# Interface requirements of a nanobody against a Tardiphaga DUF3551 protein

The target is a DUF3551 domain-containing protein from Tardiphaga sp., and the sequence used may represent a single domain of it. All structures and outcomes described here are computed, and none has been tested experimentally.

Target sequence: MKYRLNYLWAIIAVVVSSSSAFADITYNNPRVNNRPVDWCLNPAVQCGRPAADRFCEIAHAGTAVRFHGQRSAVATLILSNKQMCTLNRFDHCDRFDKIVCSATRFD

Starting nanobody (VHH): QVQLQESGGGLVQPGGSLRLSCAASGTTLSGNVLGWYRQAPGKERELVASIIEVDSIGYAESVEGRFTISRDNVKNTLYLQMNSLKPEDTAMYYCRDFTTKSWGQGTQVTVSS

The two are predicted to dock like this:
Amino acid sequence: MKYRLNYLWAIIAVVVSSSSAFADITYNNPRVNNRPVDWCLNPAVQCGRPAADRFCEIAHAGTAVRFHGQRSAVATLILSNKQMCTLNRFDHCDRFDKIVCSATRFD
Amino acid sequence: QVQLQESGGGLVQPGGSLRLSCAASGTTLSGNVLGWYRQAPGKERELVASIIEVDSIGYAESVEGRFTISRDNVKNTLYLQMNSLKPEDTAMYYCRDFTTKSWGQGTQVTVSS
């Protein structure tokens, strides 16, 4: 009869109980003023998170937890000043195809 | 004075559908940032769907693909179409107008066999 000696210094599975549920809110192809949201908060600067956070603020949905960008086929709206990024053969506009906002209790 | 009034709640079986309405007076919903919250017993209110102007619609992961938010600007009414309802969707549902900072009184949705 073989004995197995198990040194179980117990790895206790921690059950995380939360008194609150937070639901992230997903915006696919987000738009403001019927225009795709530009990847940058200001022209060519503060790109990605700063622009995504501004969108979530407008949506009353906290801050961005995830986001994804892509090349835009059309002009985009720069959220800081409401100016448009315009397309030409030397310049491109990038947009969000997804922003996930933290669904907090902020109103 | 802004008033929001929800209706359309009720008792349904799992897999069923309900359409909630939120009629507004004292404000025009067009162009406002609007949402639906829900609050289950013993839990805090949580945002489940929002609409920004015409084009930006967001959903909580737990309802995406099953719930649809929409607005009828002629009737000045916000809607939540709820399909494939689950017991976990049981809650009081509230309309929120973020622009005017107004709440509705709520409508109860109960999903039970």

Numbering runs sequentially along each chain, without an antibody scheme. The site on the target comprises a strand (Asp24 to Asn28), the loop after it, a helix bearing Phe55, Ile58 and Ala59, the adjoining His60, and the C-terminal tail. The nanobody's CDR2 meets the strand, loop and helix, CDR1 and CDR3 meet His60, and CDR3 and the framework reach the tail. Each step is compared with the baseline, the best design up to that point.

## CDR2 along the target's strand, loop and helix

The first step, G58S, gives a far poorer predicted binder. Binder Gly58 only grazes the target's Ile25, Thr26 and Tyr27, yet with serine the complex cannot be modelled reliably. There may be no room for a side chain, or the backbone may need a conformation that favors glycine.

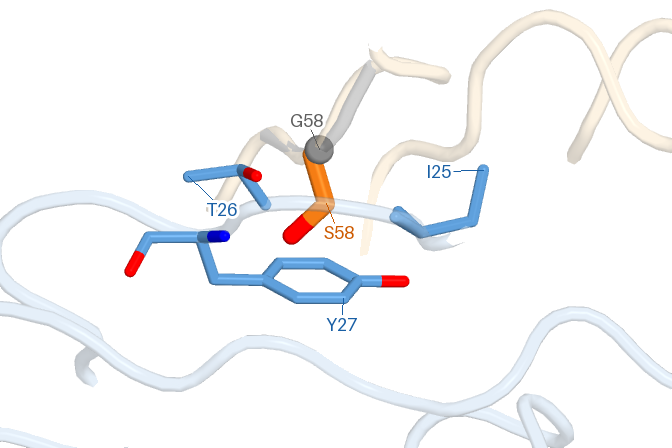
G58S overlaid on the baseline pose, with the old residue in gray, the new side chain in orange, and target Ile25, Thr26 and Tyr27 in blue. Here and below, any dashes link polar atoms that lie close in one sampled model; some don't hold up in repeat predictions, and the text doesn't count them.

E53D is predicted to be harmless, but brings no gain and is not kept. Both acids hydrogen-bond to the backbone of target Asn33, so a side chain one methylene shorter apparently still reaches the loop.

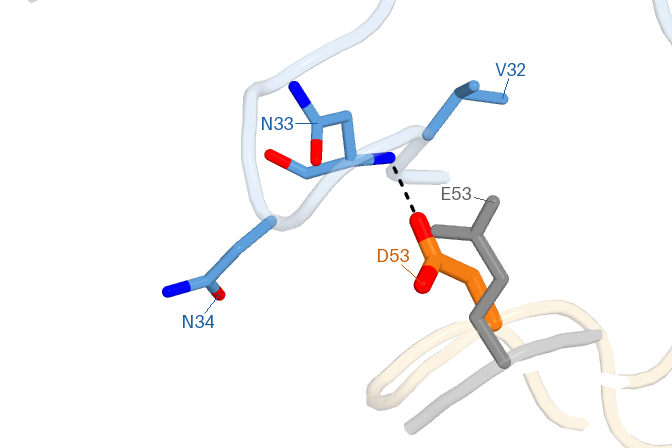
E53D beside target Val32, Asn33 and Asn34.

With I57T, predicted affinity is higher, and this variant becomes the baseline. Threonine, like isoleucine, merely brushes the target's Thr26, Tyr27 and Asn28, while binder Ser56 loses its packing against target Phe55. These contacts do not explain the gain.

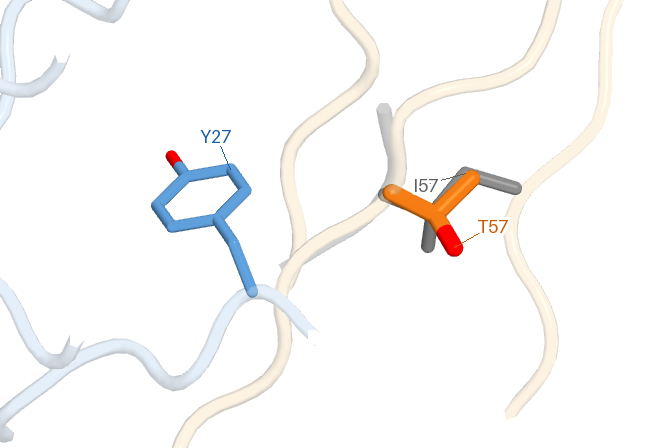
I57T with target Tyr27.

S56N is expected to reduce affinity, so serine stays. Either residue rests against target Arg31 and hydrogen-bonds to its backbone. The larger amide may fit less comfortably, although the contacts reveal no cause.

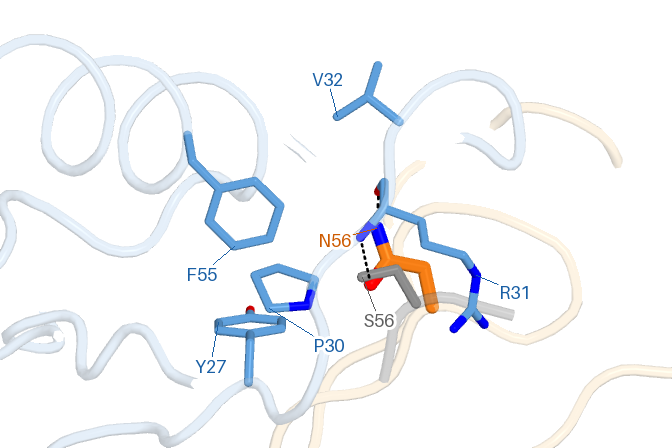
S56N among target Tyr27, Pro30, Arg31, Val32 and Phe55.

The next step combines I52M and E53T, and the variant is predicted to bind worse and is set aside. Binder Ile52 packs against the target's Tyr27, Phe55 and Ala59, spanning strand and helix, whereas methionine exchanges Tyr27 for Ile58 and engages only the helix. Binder Thr53 loses the hydrogen bond to target Asn33. Elsewhere, binder Val54 gains contact with target Asn34, but binder Arg45 and Phe98 separate from target Phe106 and Asp107, respectively. Either substitution could be responsible.

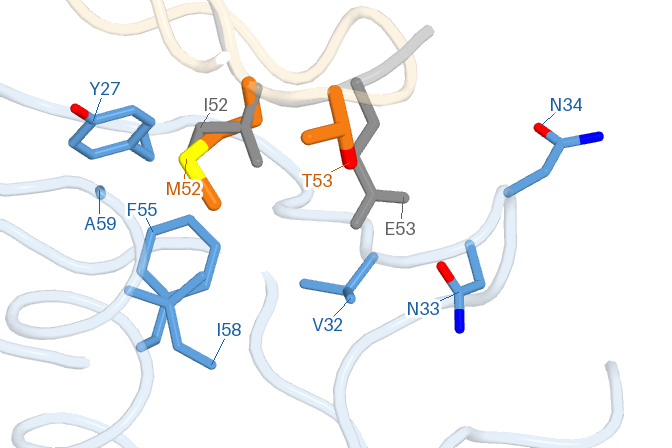
I52M and E53T with target residues including Tyr27, Asn33, Phe55, Ile58 and Ala59.

## CDR3 at the target's His60 and C-terminal tail

F98N produces a better predicted binder and is carried forward. Binder Phe98 lies against both His60 and Asp107 of the target, while asparagine keeps only His60. Binder Lys101 now forms a salt bridge with Asp107 and binder Tyr37 meets target Phe106, although binder Glu44 no longer packs against target Arg105. Removing a bulky nonpolar ring plausibly gives the acidic end of the tail more suitable neighbors.

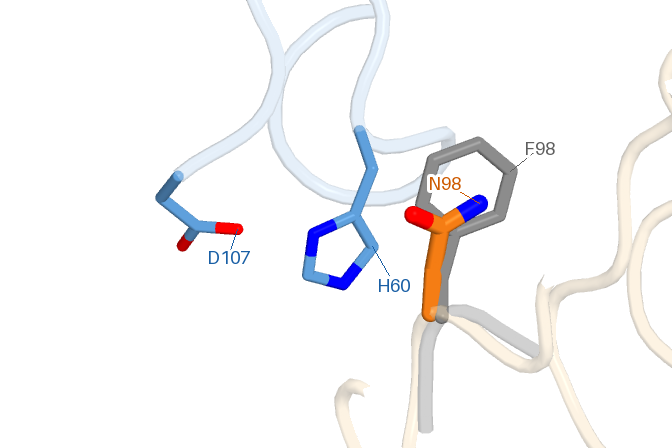
F98N next to target His60 and Asp107.

R96N is predicted to be harmful, and arginine is retained. Binder Arg96 holds target Asp107 through a salt bridge and a hydrogen bond to its backbone, but the short, neutral asparagine finds no lasting partner. The salt bridge from binder Lys101 also disappears, while binder Glu44 returns to target Arg105. Securing the tail seems to depend on arginine's reach, its charge, or both.

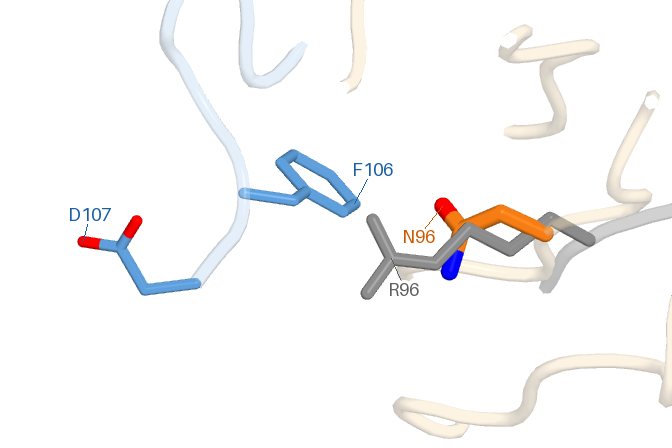
R96N with target Phe106 and Asp107.

## The CDR2 face of the interface

With G58I, predicted affinity is much lower, and the baseline stands. Where glycine sits lightly against target residues Ile25 to Tyr27, isoleucine leaves the nanobody without a dependable placement. Since a hydrophobic residue fares like polar serine, space or backbone geometry is a likelier constraint than polarity.

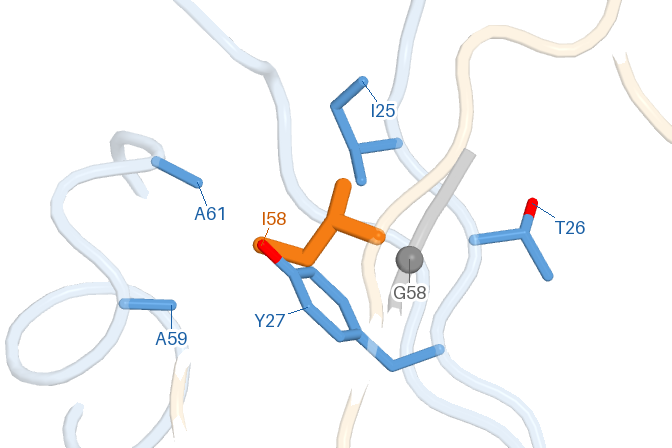
G58I overlaid on the baseline pose, with target Ile25, Thr26, Tyr27, Ala59 and Ala61.

Y59F leaves predicted affinity about the same and is not adopted. Binder residue 59 pairs with target Thr26 through a hydrogen bond between the two backbones. That bond does not involve the tyrosine hydroxyl and survives its removal.

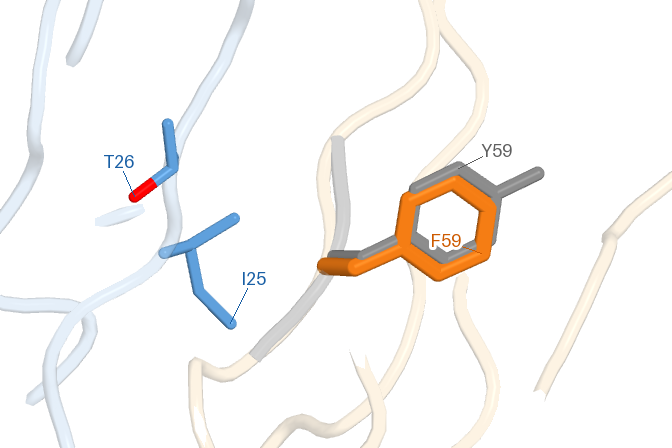
Y59F alongside target Ile25 and Thr26.

E53D, now made on the baseline carrying I57T and F98N, is again predicted to be harmless, and glutamate remains. Aspartate keeps the bond to the backbone of target Asn33, packs against that residue and also bonds to the backbone of Asn34. Meanwhile, binder Arg96 loses its salt bridge with target Asp107. These changes may offset each other, or each may matter little.

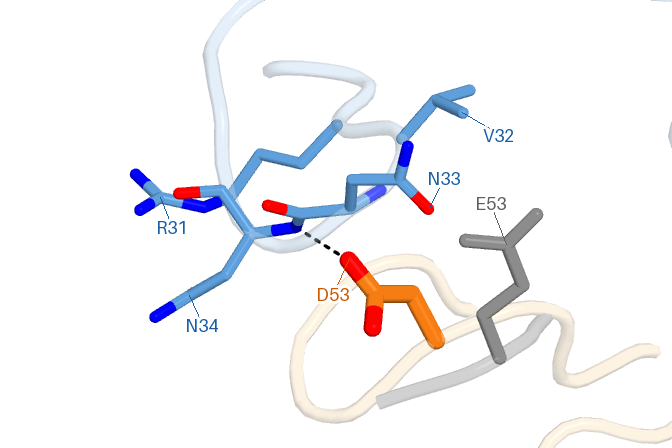
E53D with target Arg31, Val32, Asn33 and Asn34.

Together, I52V and S56T are expected to enhance affinity, and both enter the baseline. The smaller valine preserves isoleucine's contacts with target Tyr27, Phe55 and Ala59. Threonine keeps serine's hydrogen bond to the backbone of target Arg31, but its packing shifts from Arg31 to Pro30, whose ring may suit the added methyl group. A hydrogen bond between binder Glu64 and target Asn28 is lost. Neither substitution is tested alone, so the gain belongs to the pair.

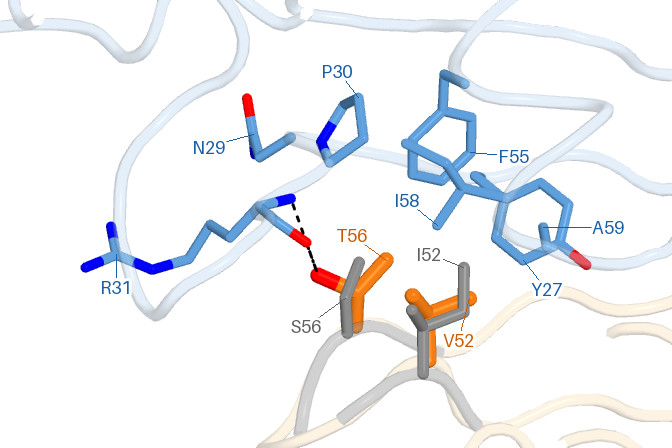
I52V and S56T with target residues including Tyr27, Pro30, Arg31, Phe55 and Ala59.

A variant with S50L and G58S is predicted to bind far worse and is discarded. In the baseline, binder Ser50 both packs against and hydrogen-bonds to target Tyr27, which binder Gly58 also skims. The variant has no reliable binding geometry. Leucine cannot supply the hydrogen bond, but G58S alone was already very damaging, so the cost of S50L is unknown.

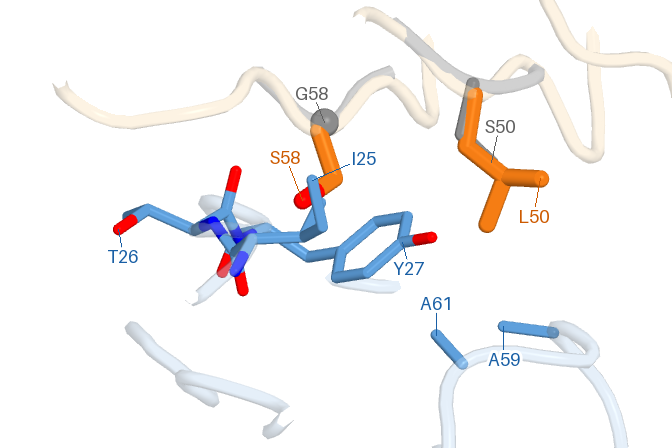
S50L and G58S overlaid on the baseline pose, with target Ile25, Thr26, Tyr27, Ala59 and Ala61.

V52S is expected to reduce affinity sharply, so valine stays. Binder Val52 covers the nonpolar patch formed by target Tyr27, Phe55 and Ala59, and with serine no convincing complex emerges. A small polar side chain probably leaves this patch underfilled and places a hydroxyl in unfavorable surroundings.

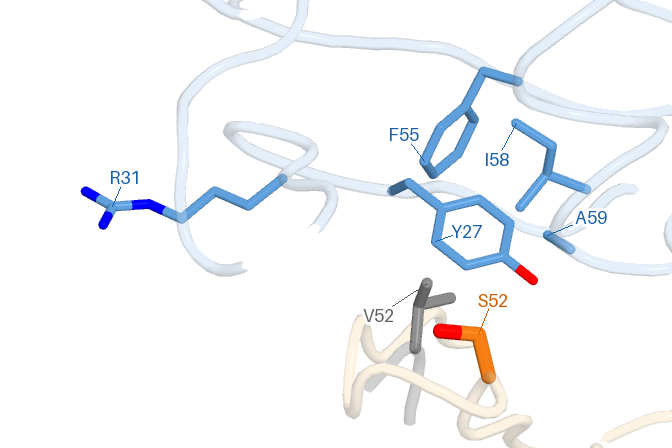
V52S among target Tyr27, Arg31, Phe55, Ile58 and Ala59.

G58V yields a much poorer predicted binder and is not kept. The nanobody adopts a different pose, in which valine lies against the target helix at Phe55 and Ile58 instead of taking glycine's place by the strand. The new contacts probably reflect displacement from an arrangement that cannot accommodate valine.

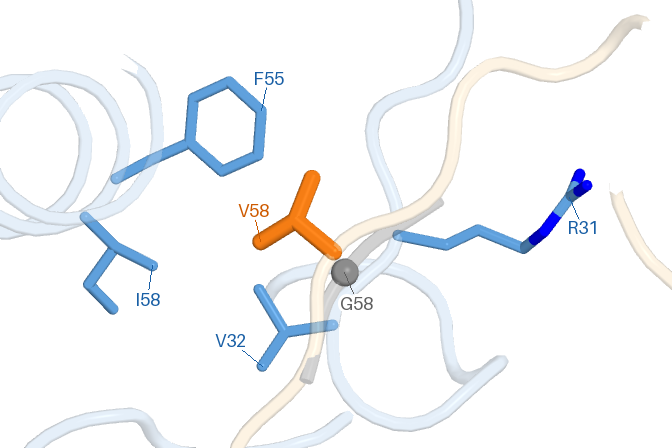
G58V with the baseline binder overlaid on the variant's pose, showing target Arg31, Val32, Phe55 and Ile58.

G58R is predicted to be severely harmful, and glycine is retained. Its light contact with the target strand gives way to a complex that cannot be placed with any certainty. Small polar, branched nonpolar and long charged residues thus all fare badly, suggesting that the position needs the absence of a side chain.

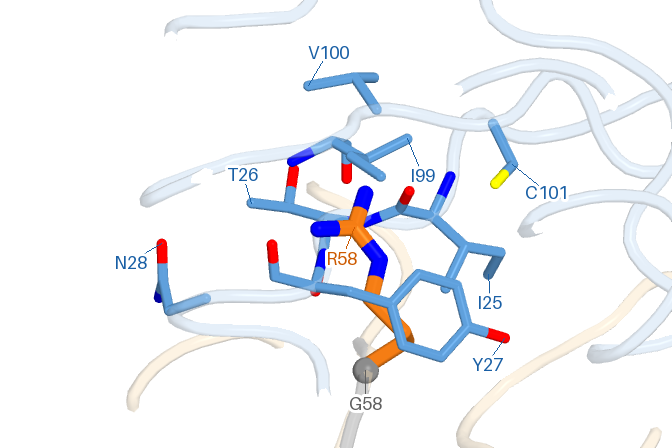
G58R overlaid on the baseline pose, with target Ile25 to Asn28 and Ile99 to Cys101.

The T57L variant is predicted to bind about as well as the baseline, which keeps threonine. Both residues make only glancing contact with target Thr26, Tyr27 and Asn28. Because leucine is tolerated, the earlier gain from I57T is unlikely to reflect polarity alone.

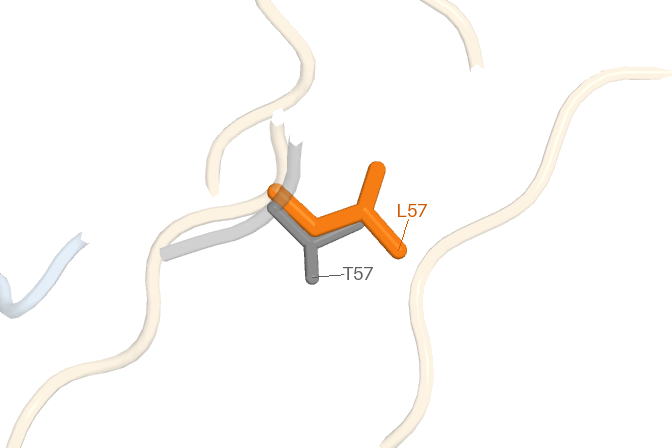
T57L, with no target residue near enough to be drawn.

## CDR1 and CDR3 around the target's His60

With V33T and N98F together, predicted affinity is lower, and neither is adopted. Binder Val33 packs against target Ala59 and His60, whereas the similarly shaped but more polar threonine retains only His60. Binder residue 98 contacts His60 in either form, and binder Ser50 loses its packing against target Tyr27. N98F reverses an earlier gain and plausibly contributes, but this step cannot separate the two effects.

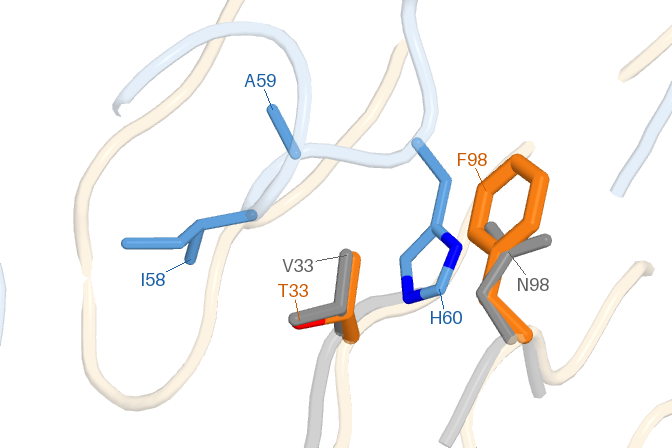
V33T and N98F with target Ile58, Ala59 and His60.

## The interface as a whole

The best design carries I52V, S56T, I57T and F98N. It is a far better predicted binder than the starting nanobody, and its interface is modelled with confidence.

Final sequence: QVQLQESGGGLVQPGGSLRLSCAASGTTLSGNVLGWYRQAPGKERELVASIVEVDTTGYAESVEGRFTISRDNVKNTLYLQMNSLKPEDTAMYYCRDNTTKSWGQGTQVTVSS

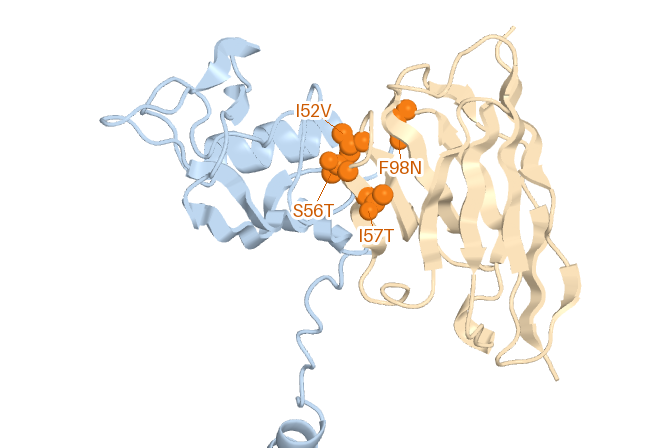
The final complex, with the target in pale blue, the nanobody in pale orange, and side chains that differ from the start as orange spheres.

The predictions favor a binder whose CDR2 fits closely against the target's strand and helix. The clearest preferences are glycine at binder position 58 and a compact, branched hydrophobic residue at 52, covering target Tyr27, Phe55 and Ala59. Binder Ser50 bonds to Tyr27, although its importance is not isolated. Along the target loop, the favored binder residues are either acid at 53 and a small hydroxyl-bearing side chain at 56, best seen as Thr56 paired with Val52. Position 57 accepts threonine or leucine, and position 59, which bonds through its backbone, accepts tyrosine or phenylalanine.

Around target His60, the predictions favor Val33 with Asn98 in the binder. At the tail they favor binder Arg96, which in the final model bonds to the backbone of target Asp107, while framework residues Tyr37, Arg45 and Trp103 pack against target Phe106. The changes most clearly to avoid in the binder are adding a side chain at 58 and placing serine at 52. Asparagine at 56 or 96, phenylalanine at 98, and the pairing of Met52 with Thr53 carry less severe but clear predicted costs.